A minibinder against 5-formyltetrahydrofolate cyclo-ligase

The starting design was a 67-residue minibinder that lay against a gammaproteobacterial 5-formyltetrahydrofolate cyclo-ligase through its second helix, the following loop and its third helix. All structures and binding outcomes described here were computed, not measured.

Target sequence: MPASQKRSLRQFYRAARRALSDDCQRRHARTVAEEISKRLADDATVAAYLARDGEVDLGNLIERCWQRGISVAVPVLLHREMRFAAYRRAEPVRANRFGIDEPSIPEFVTPDVVLTPLVAFDGQGRRLGMGGGYYDRYFNAPPIAKRIGIAHECQRADGLPSAPTDVALTDVVTENGWQSF

Starting binder sequence: MKLPGLSEEQLEKALDKIAGDPKIKTLNKLRGALWLEVMDLPDVDFDGFEKWFDKNYREIERAYRAR

Predicted starting complex, target first:
Amino acid sequence: MPASQKRSLRQFYRAARRALSDDCQRRHARTVAEEISKRLADDATVAAYLARDGEVDLGNLIERCWQRGISVAVPVLLHREMRFAAYRRAEPVRANRFGIDEPSIPEFVTPDVVLTPLVAFDGQGRRLGMGGGYYDRYFNAPPIAKRIGIAHECQRADGLPSAPTDVALTDVVTENGWQSF
Amino acid sequence: MKLPGLSEEQLEKALDKIAGDPKIKTLNKLRGALWLEVMDLPDVDFDGFEKWFDKNYREIERAYRAR
């Protein structure tokens, strides 16, 4: 049974990323923003997340996208499903049941690229999430999007358990650069 | 105010960890922050946490704000 193993791994890697200093977090966020920004098409629709719990902050990347006219979307949780809604500068937001801000009046879109939060990832593109299954359920439905994991290098694991419904990353970006799987 | 797998000591520790956070201004922000601190405890699951929070939110918020 992988549930207790997943819980222990989650505790370990969450602690590692939460222990990073503010300076490390800022440096990692800038590097990740640069690595992603130089690979985004001008007509892309990019799904970002609003960082919490020591996740790599995407604020710099989102601002760069807006300055270039690239469409940005963020998650909206609908019971057990997740969709993405257009995210525009200065538009009103409201916290969902997990305390994560969502556009108050969502305009749903289909992203080309999904910047995927995670607790841990491995060398084969497997990922360990927070346990809600929202990204796995999203990725198991068409259309197929580029699934780019966003992480600090300290979140790299030697191997992770997987289930048949888990969907692997296509790429990962850390402060050490971009890696395709 | 009882959630299986969450002792009073564990709840107090979790509330202490999120105390004073200026972003926690609504019940949904409190719910989300508290869930992050307790989600990895061995016998806590999301459905149980949701029901417990919905039933006890006044007491939880009072305990949080008293810090």
């Amino acid at each position: 049974m992988p549930a207790s193993q997943k819980r222990s791994l989650r505790q370990f890697y969450r602690a590692a990323r939460r222990a990073l200093s503010d300076d490390c977090q800022r440096r990692h966020a800038r590097t990740v923003a640069e690595e992603i920004s130089k690979r985004l098409a001008d007509d892309a629709t990019v799904a970002a997340y609003l960082a919490r719990d020591g996740e790599v902050d995407l604020g710099n990347l989102i601002e760069r996208c807006w300055q270039r006219g690239i469409s940005v979307a963020v998650p909206v949780l609908l019971h057990r499903e997740m969709r993405f809604a257009a995210y525009r500068r200065a538009e009103p937001v409201r916290a969902n049941r997990f305390g994560i801000d969502e556009p108050s009046i969502p305009e749903f879109v289909t992203p080309d690229v999904v910047l995927t939060p995670l607790v841990a990832f491995d060398g084969q593109g497997r990922r360990l999430g927070m346990g809600g299954g929202y990204y796995d359920r999203y990725f198991n439905a068409p259309p197929i999007a580029k699934r780019i994991g966003i992480a600090h290098e300290c979140q790299r694991a030697d191997g992770l358990p997987s289930a048949p419904t888990d969907v692997a990353l296509t790429d990962v970006v850390t402060e050490n650069g971009w890696q395709s799987f | 105010m009882k959630l299986p797998g969450l002792s009073e000591e564990q709840l107090e520790k979790a509330l202490d960890k999120i105390a004073g956070d200026p972003k926690i201004k609504t019940l949904n922000k409190l719910r989300g922050a508290l869930w992050l601190e307790v989600m990895d405890l061995p016998d806590v699951d999301f459905d149980g946490f949701e029901k417990w929070f919905d039933k006890n939110y006044r007491e939880i918020e009072r305990a949080y704000r008293a810090r």

Binder residues N28, K29, R31, W35, F46 and E50 met the target segment from A95 to D101. Binder L36 and E37 and the loop from M39 to P42 faced an arginine-rich target helix (R7 to R18) and nearby R52, D53 and M130. Each mutant was built on, and compared with, the best design so far, called the template.

The first swap, K51A, removed a lysine in helix 3 that had no steady contact with the target. Predicted affinity was higher, and the mutant became the template. The alanine made no contact either, but binder R31 gained a hydrogen bond to the backbone of target R97, while binder D40 stopped packing against target R10. Any benefit was probably indirect.

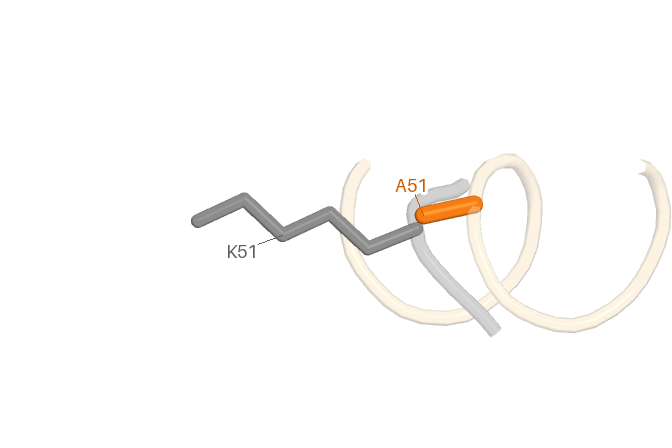
K51A, with no target residue near enough to draw; in close-ups the old side chain is gray, the new one orange and target residues blue. Each close-up shows one of several predicted models, with close polar atoms joined by dashes; the text counts only contacts that most of the models share.

E37K reversed the charge of a helix 2 glutamate that formed a salt bridge with target R18. This mutant underperformed the template in predicted binding and was dropped. The lysine found no lasting partner, and the new hydrogen bond from binder R31 disappeared. A positive charge probably suited this arginine-rich surface poorly.

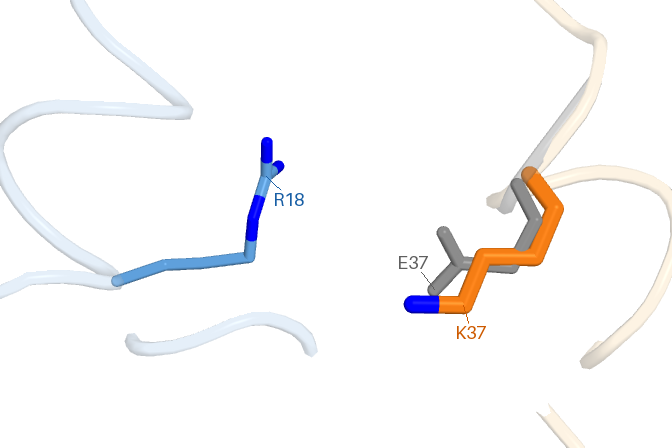
E37K with target R18.

L36A/E37R changed the same glutamate and the leucine beside it, which packed against target R52 and D53 and hydrogen-bonded through its backbone to R14. The mutant looked like a far worse binder in the prediction, which could not place it reliably on the target. Lost packing and charge repulsion were both plausible causes.

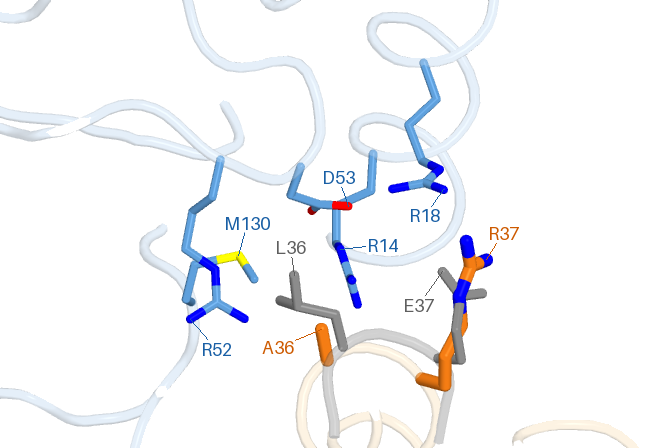
L36A/E37R with target R14, R18, R52, D53 and M130.

L36M replaced only that leucine, putting a longer, unbranched side chain beside target R52 and D53. The binder was predicted to stick far worse than the template. Methionine kept the leucine's contacts and also reached target M130, but binder M39 lost its packing on target R14 and binder R31 its hydrogen bond to R97. The extra reach may have disturbed neighboring residues, though the contacts did not readily explain so large a drop.

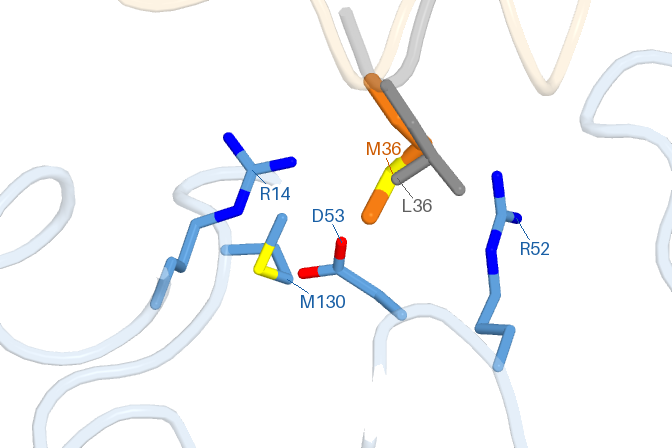
L36M with target R14, R52, D53 and M130.

G32A/F46I altered a helix 2 glycine that grazed target F98 and G99, and a helix 3 phenylalanine that rested on target R97 and F98. The modelled interface was far poorer than the template's, and no dependable binding arrangement emerged. Crowding at position 32 or loss of the aromatic ring could have been responsible.

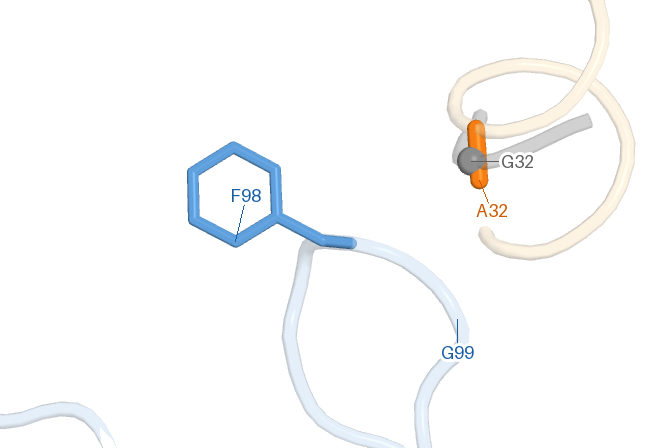
G32A with target F98 and G99.

L27K/D54N changed one residue in helix 2 and one in helix 3, neither in steady contact with the target. The predicted consequence was greatly strengthened binding, and this mutant, which retained K51A, became the template. Neither new residue engaged the target, so contacts did not explain the gain. The swaps may have acted through the binder's own fold or surface charge, and neither could be credited alone.

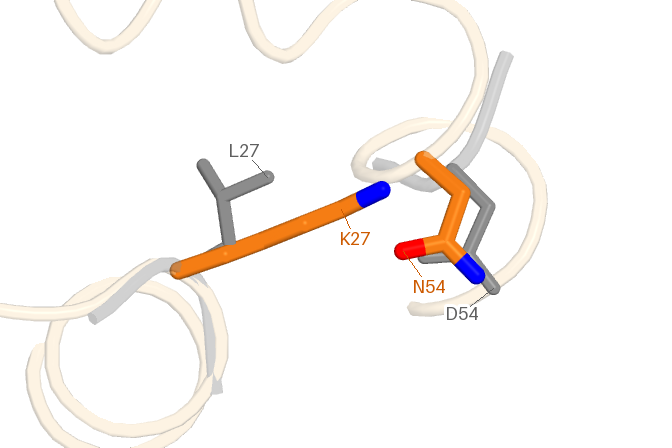
L27K/D54N, with no target residue near enough to draw.

L36Y put a large aromatic ring where leucine packed against target R52 and D53. Computed affinity fell, and the template was kept. Like methionine, tyrosine preserved the original contacts and reached target M130, while binder M39 lost its packing on target R14. This again suggested that a longer side chain interfered with its neighbors.

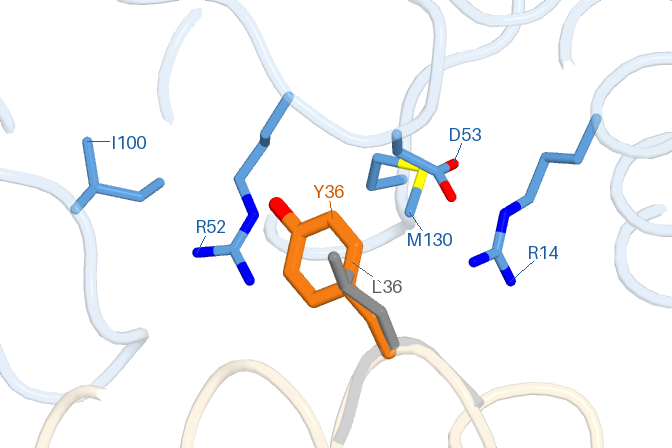
L36Y with target R14, R52, D53, I100 and M130.

L36R/E50P replaced that leucine along with the helix 3 glutamate that formed a salt bridge with target R97. The mutant fell far short of the template in predicted binding. The binder shifted on the target, R36 packed only against R52, and P50 lay on R97 and F98 with no charge to offer. Binder N28 also lost its hydrogen bonds to the backbone of target A95 and N96. Either an arginine among arginines or a helix-distorting proline could have caused the shift.

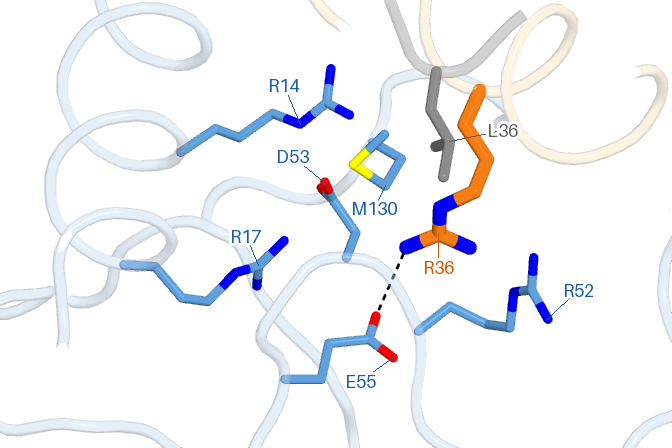
L36R with target R14, R17, R52, D53, E55 and M130.

L41A/F46V shortened a loop leucine that only brushed target R7 and the phenylalanine lying on target R97 and F98. In the model it looked like a much worse binder than the template. A41 still brushed R7, while V46 kept F98 but lost R97. Valine was probably too small to span both, although L41A might also have loosened the binder's own packing.

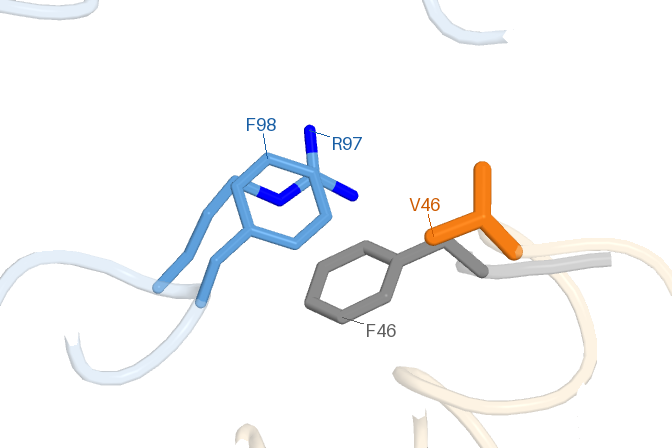
F46V with target R97 and F98.

M39F/F46P changed the same phenylalanine and the loop methionine that packed against target R14 and M130. This binder was expected to hold the target far less well. F39 kept M130 but traded R14 for R10, and binder D40 lost its salt bridge to R14 and its packing on Q11. P46 touched F98 and made a backbone hydrogen bond to R97, but no longer packed against it. Both ends of the interface were disturbed, so neither swap could be singled out.

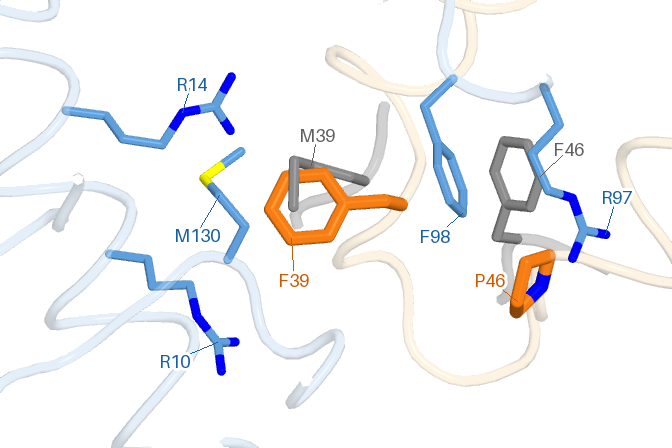
M39F/F46P with target R10, R14, R97, F98 and M130.

K29D/F46L paired another replacement of that phenylalanine with a charge reversal in helix 2. Binder K29 had packed on target A95, hydrogen-bonded to the backbone of G99 and formed a salt bridge with D101. The predicted interface was far worse than the template's. D29 only skimmed A95 and G99, L46 had no steady contact, and a template salt bridge between binder D47 and target R97 was lost. Aspartate was probably too short and unsuitably charged for this spot, though its share of the loss was unknown.

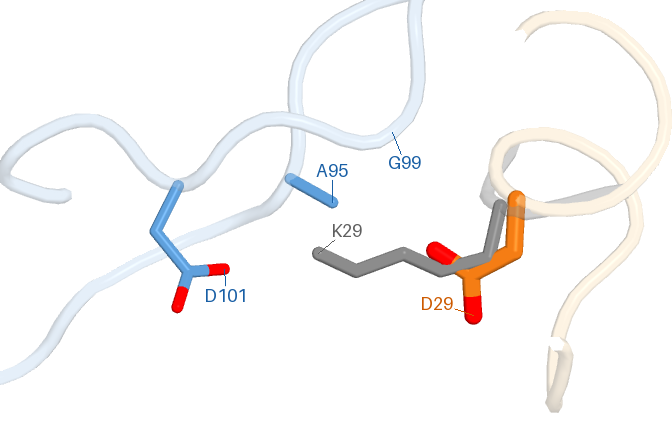
K29D with target A95, G99 and D101.

G32I placed a branched side chain on the glycine next to target F98 and G99. The computed consequence was sharply weakened binding, with no trustworthy placement on the target. As with the G32A-containing mutant, the likely reason was that helix 2 approached the target too closely here to admit a side chain.

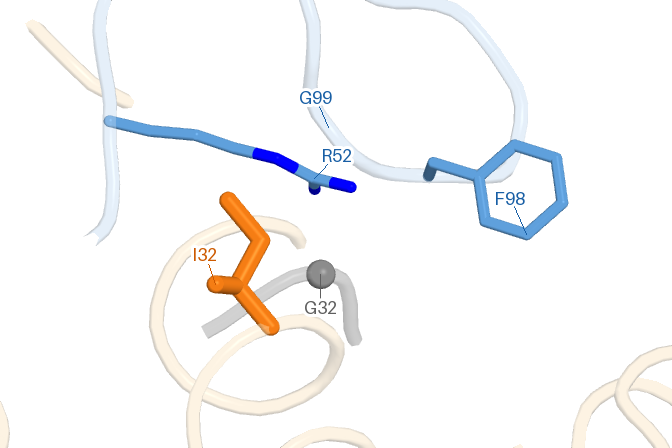
G32I laid onto the template's pose, with target R52, F98 and G99.

E50M exchanged the glutamate paired with target R97 for an uncharged residue of similar length. Affinity was predicted to be lower. Methionine packed against R97, but the salt bridges from both position 50 and binder D47 were gone. Nonpolar contact apparently did not make up for charge pairing.

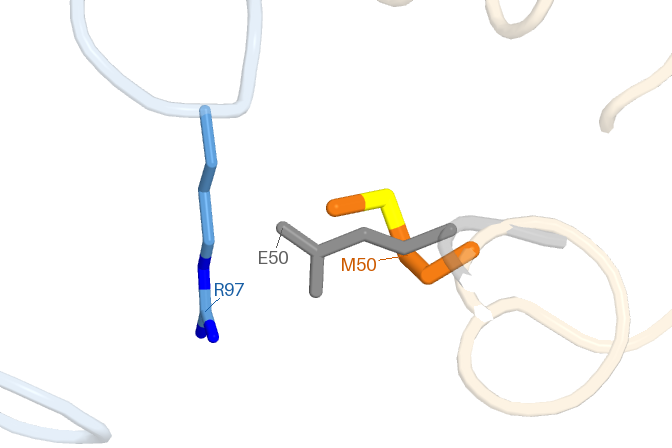
E50M with target R97.

L36D introduced an acid where leucine lay against target R52 and D53. The mutant trailed the template in predicted binding. Aspartate kept the backbone hydrogen bond to R14 and formed a salt bridge with R52, but gave up the packing and sat close to the like charge of D53. Those costs probably outweighed the new bridge.

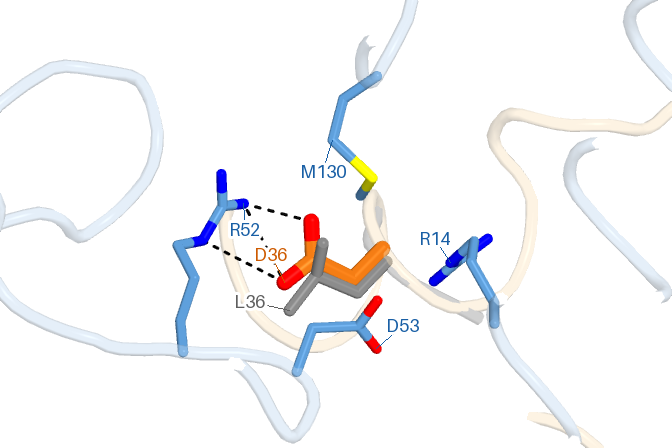
L36D with target R14, R52, D53 and M130.

L36D/E37L combined that swap with removal of the glutamate bridging to target R18. It looked like a far worse binder than the template in the prediction. D36 again paired with R52, but L37 scarcely reached R14 and R18, and binder D40 lost its salt bridge to target R10. The drop exceeded that of L36D alone, which supported a need for the acid at position 37.

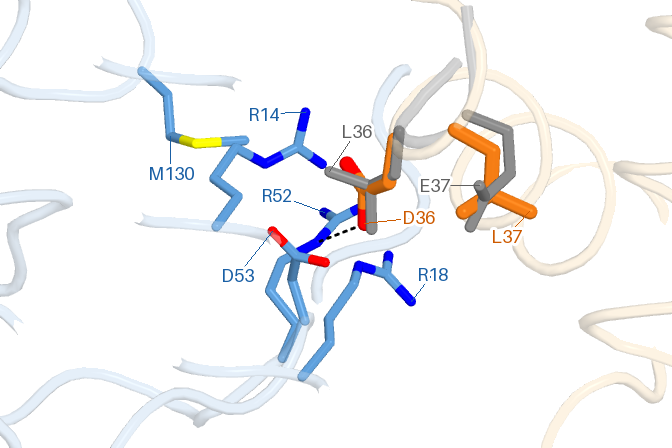
L36D/E37L with target R14, R18, R52, D53 and M130.

E50V put a short, branched residue in place of the glutamate paired with target R97. The binder was predicted to stick less well than the template. Valine made only glancing contact with R97, and, as with methionine, the missing charge was the likely cause.

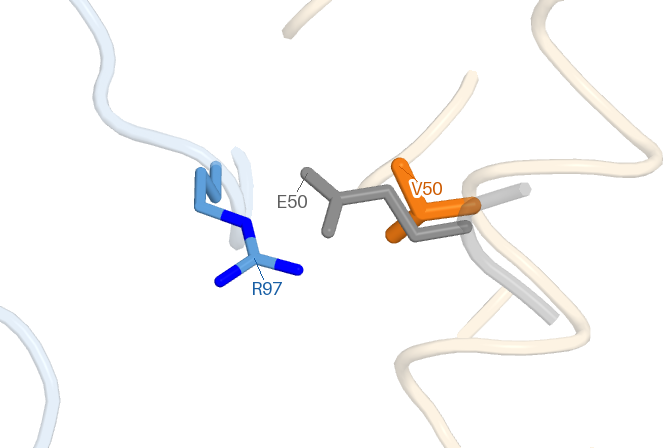
E50V with target R97.

L36F placed a phenyl ring at the leucine that packed against target R52 and D53. The computed interface was worse than the template's. Phenylalanine kept the backbone hydrogen bond to R14 and touched R52 and M130, but lost D53. Since longer, aromatic and acidic replacements had all fared worse, the site appeared to prefer leucine's compact nonpolar shape.

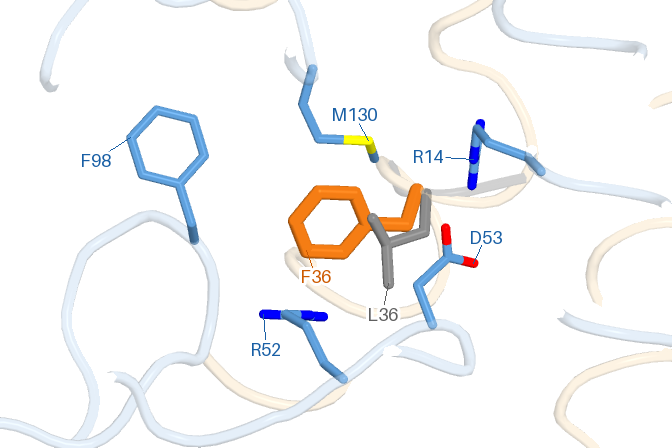
L36F with target R14, R52, D53, F98 and M130.

The best design overall was L27K/K51A/D54N. It was predicted to bind far better than the starting design, with a confidently modelled interface, although none of its three swaps made steady contact with the target.

Final binder sequence: MKLPGLSEEQLEKALDKIAGDPKIKTKNKLRGALWLEVMDLPDVDFDGFEAWFNKNYREIERAYRAR

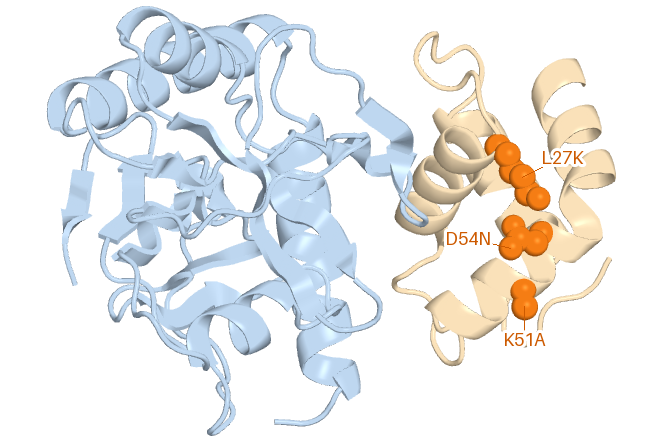
The final complex, with the target pale blue, the binder pale orange and the side chains that differ from the start as orange spheres.

The predictions favored a binder that met this target's arginines with acids: E37 for R18, D40 for R10 and R14, and D47 and E50 for R97. Single swaps supported this at positions 37 and 50. They also favored leucine at 36, against target R52 and D53, and glycine at 32, beside F98 and G99. Phenylalanine at 46, lysine at 29 opposite target D101, and methionine at 39 against R14 and M130 appeared worth keeping, though each was changed only in combination. Binder N28 and R31 hydrogen-bonded to the target backbone and W35 packed on F98, but these, like D40 and D47, were never varied. The changes to avoid, by these predictions, were bulk at 32, bulk or charge at 36, loss of the acids at 37 and 50, and probably loss of the ring at 46. The predicted gains came from keeping these contact residues and changing positions outside the interface.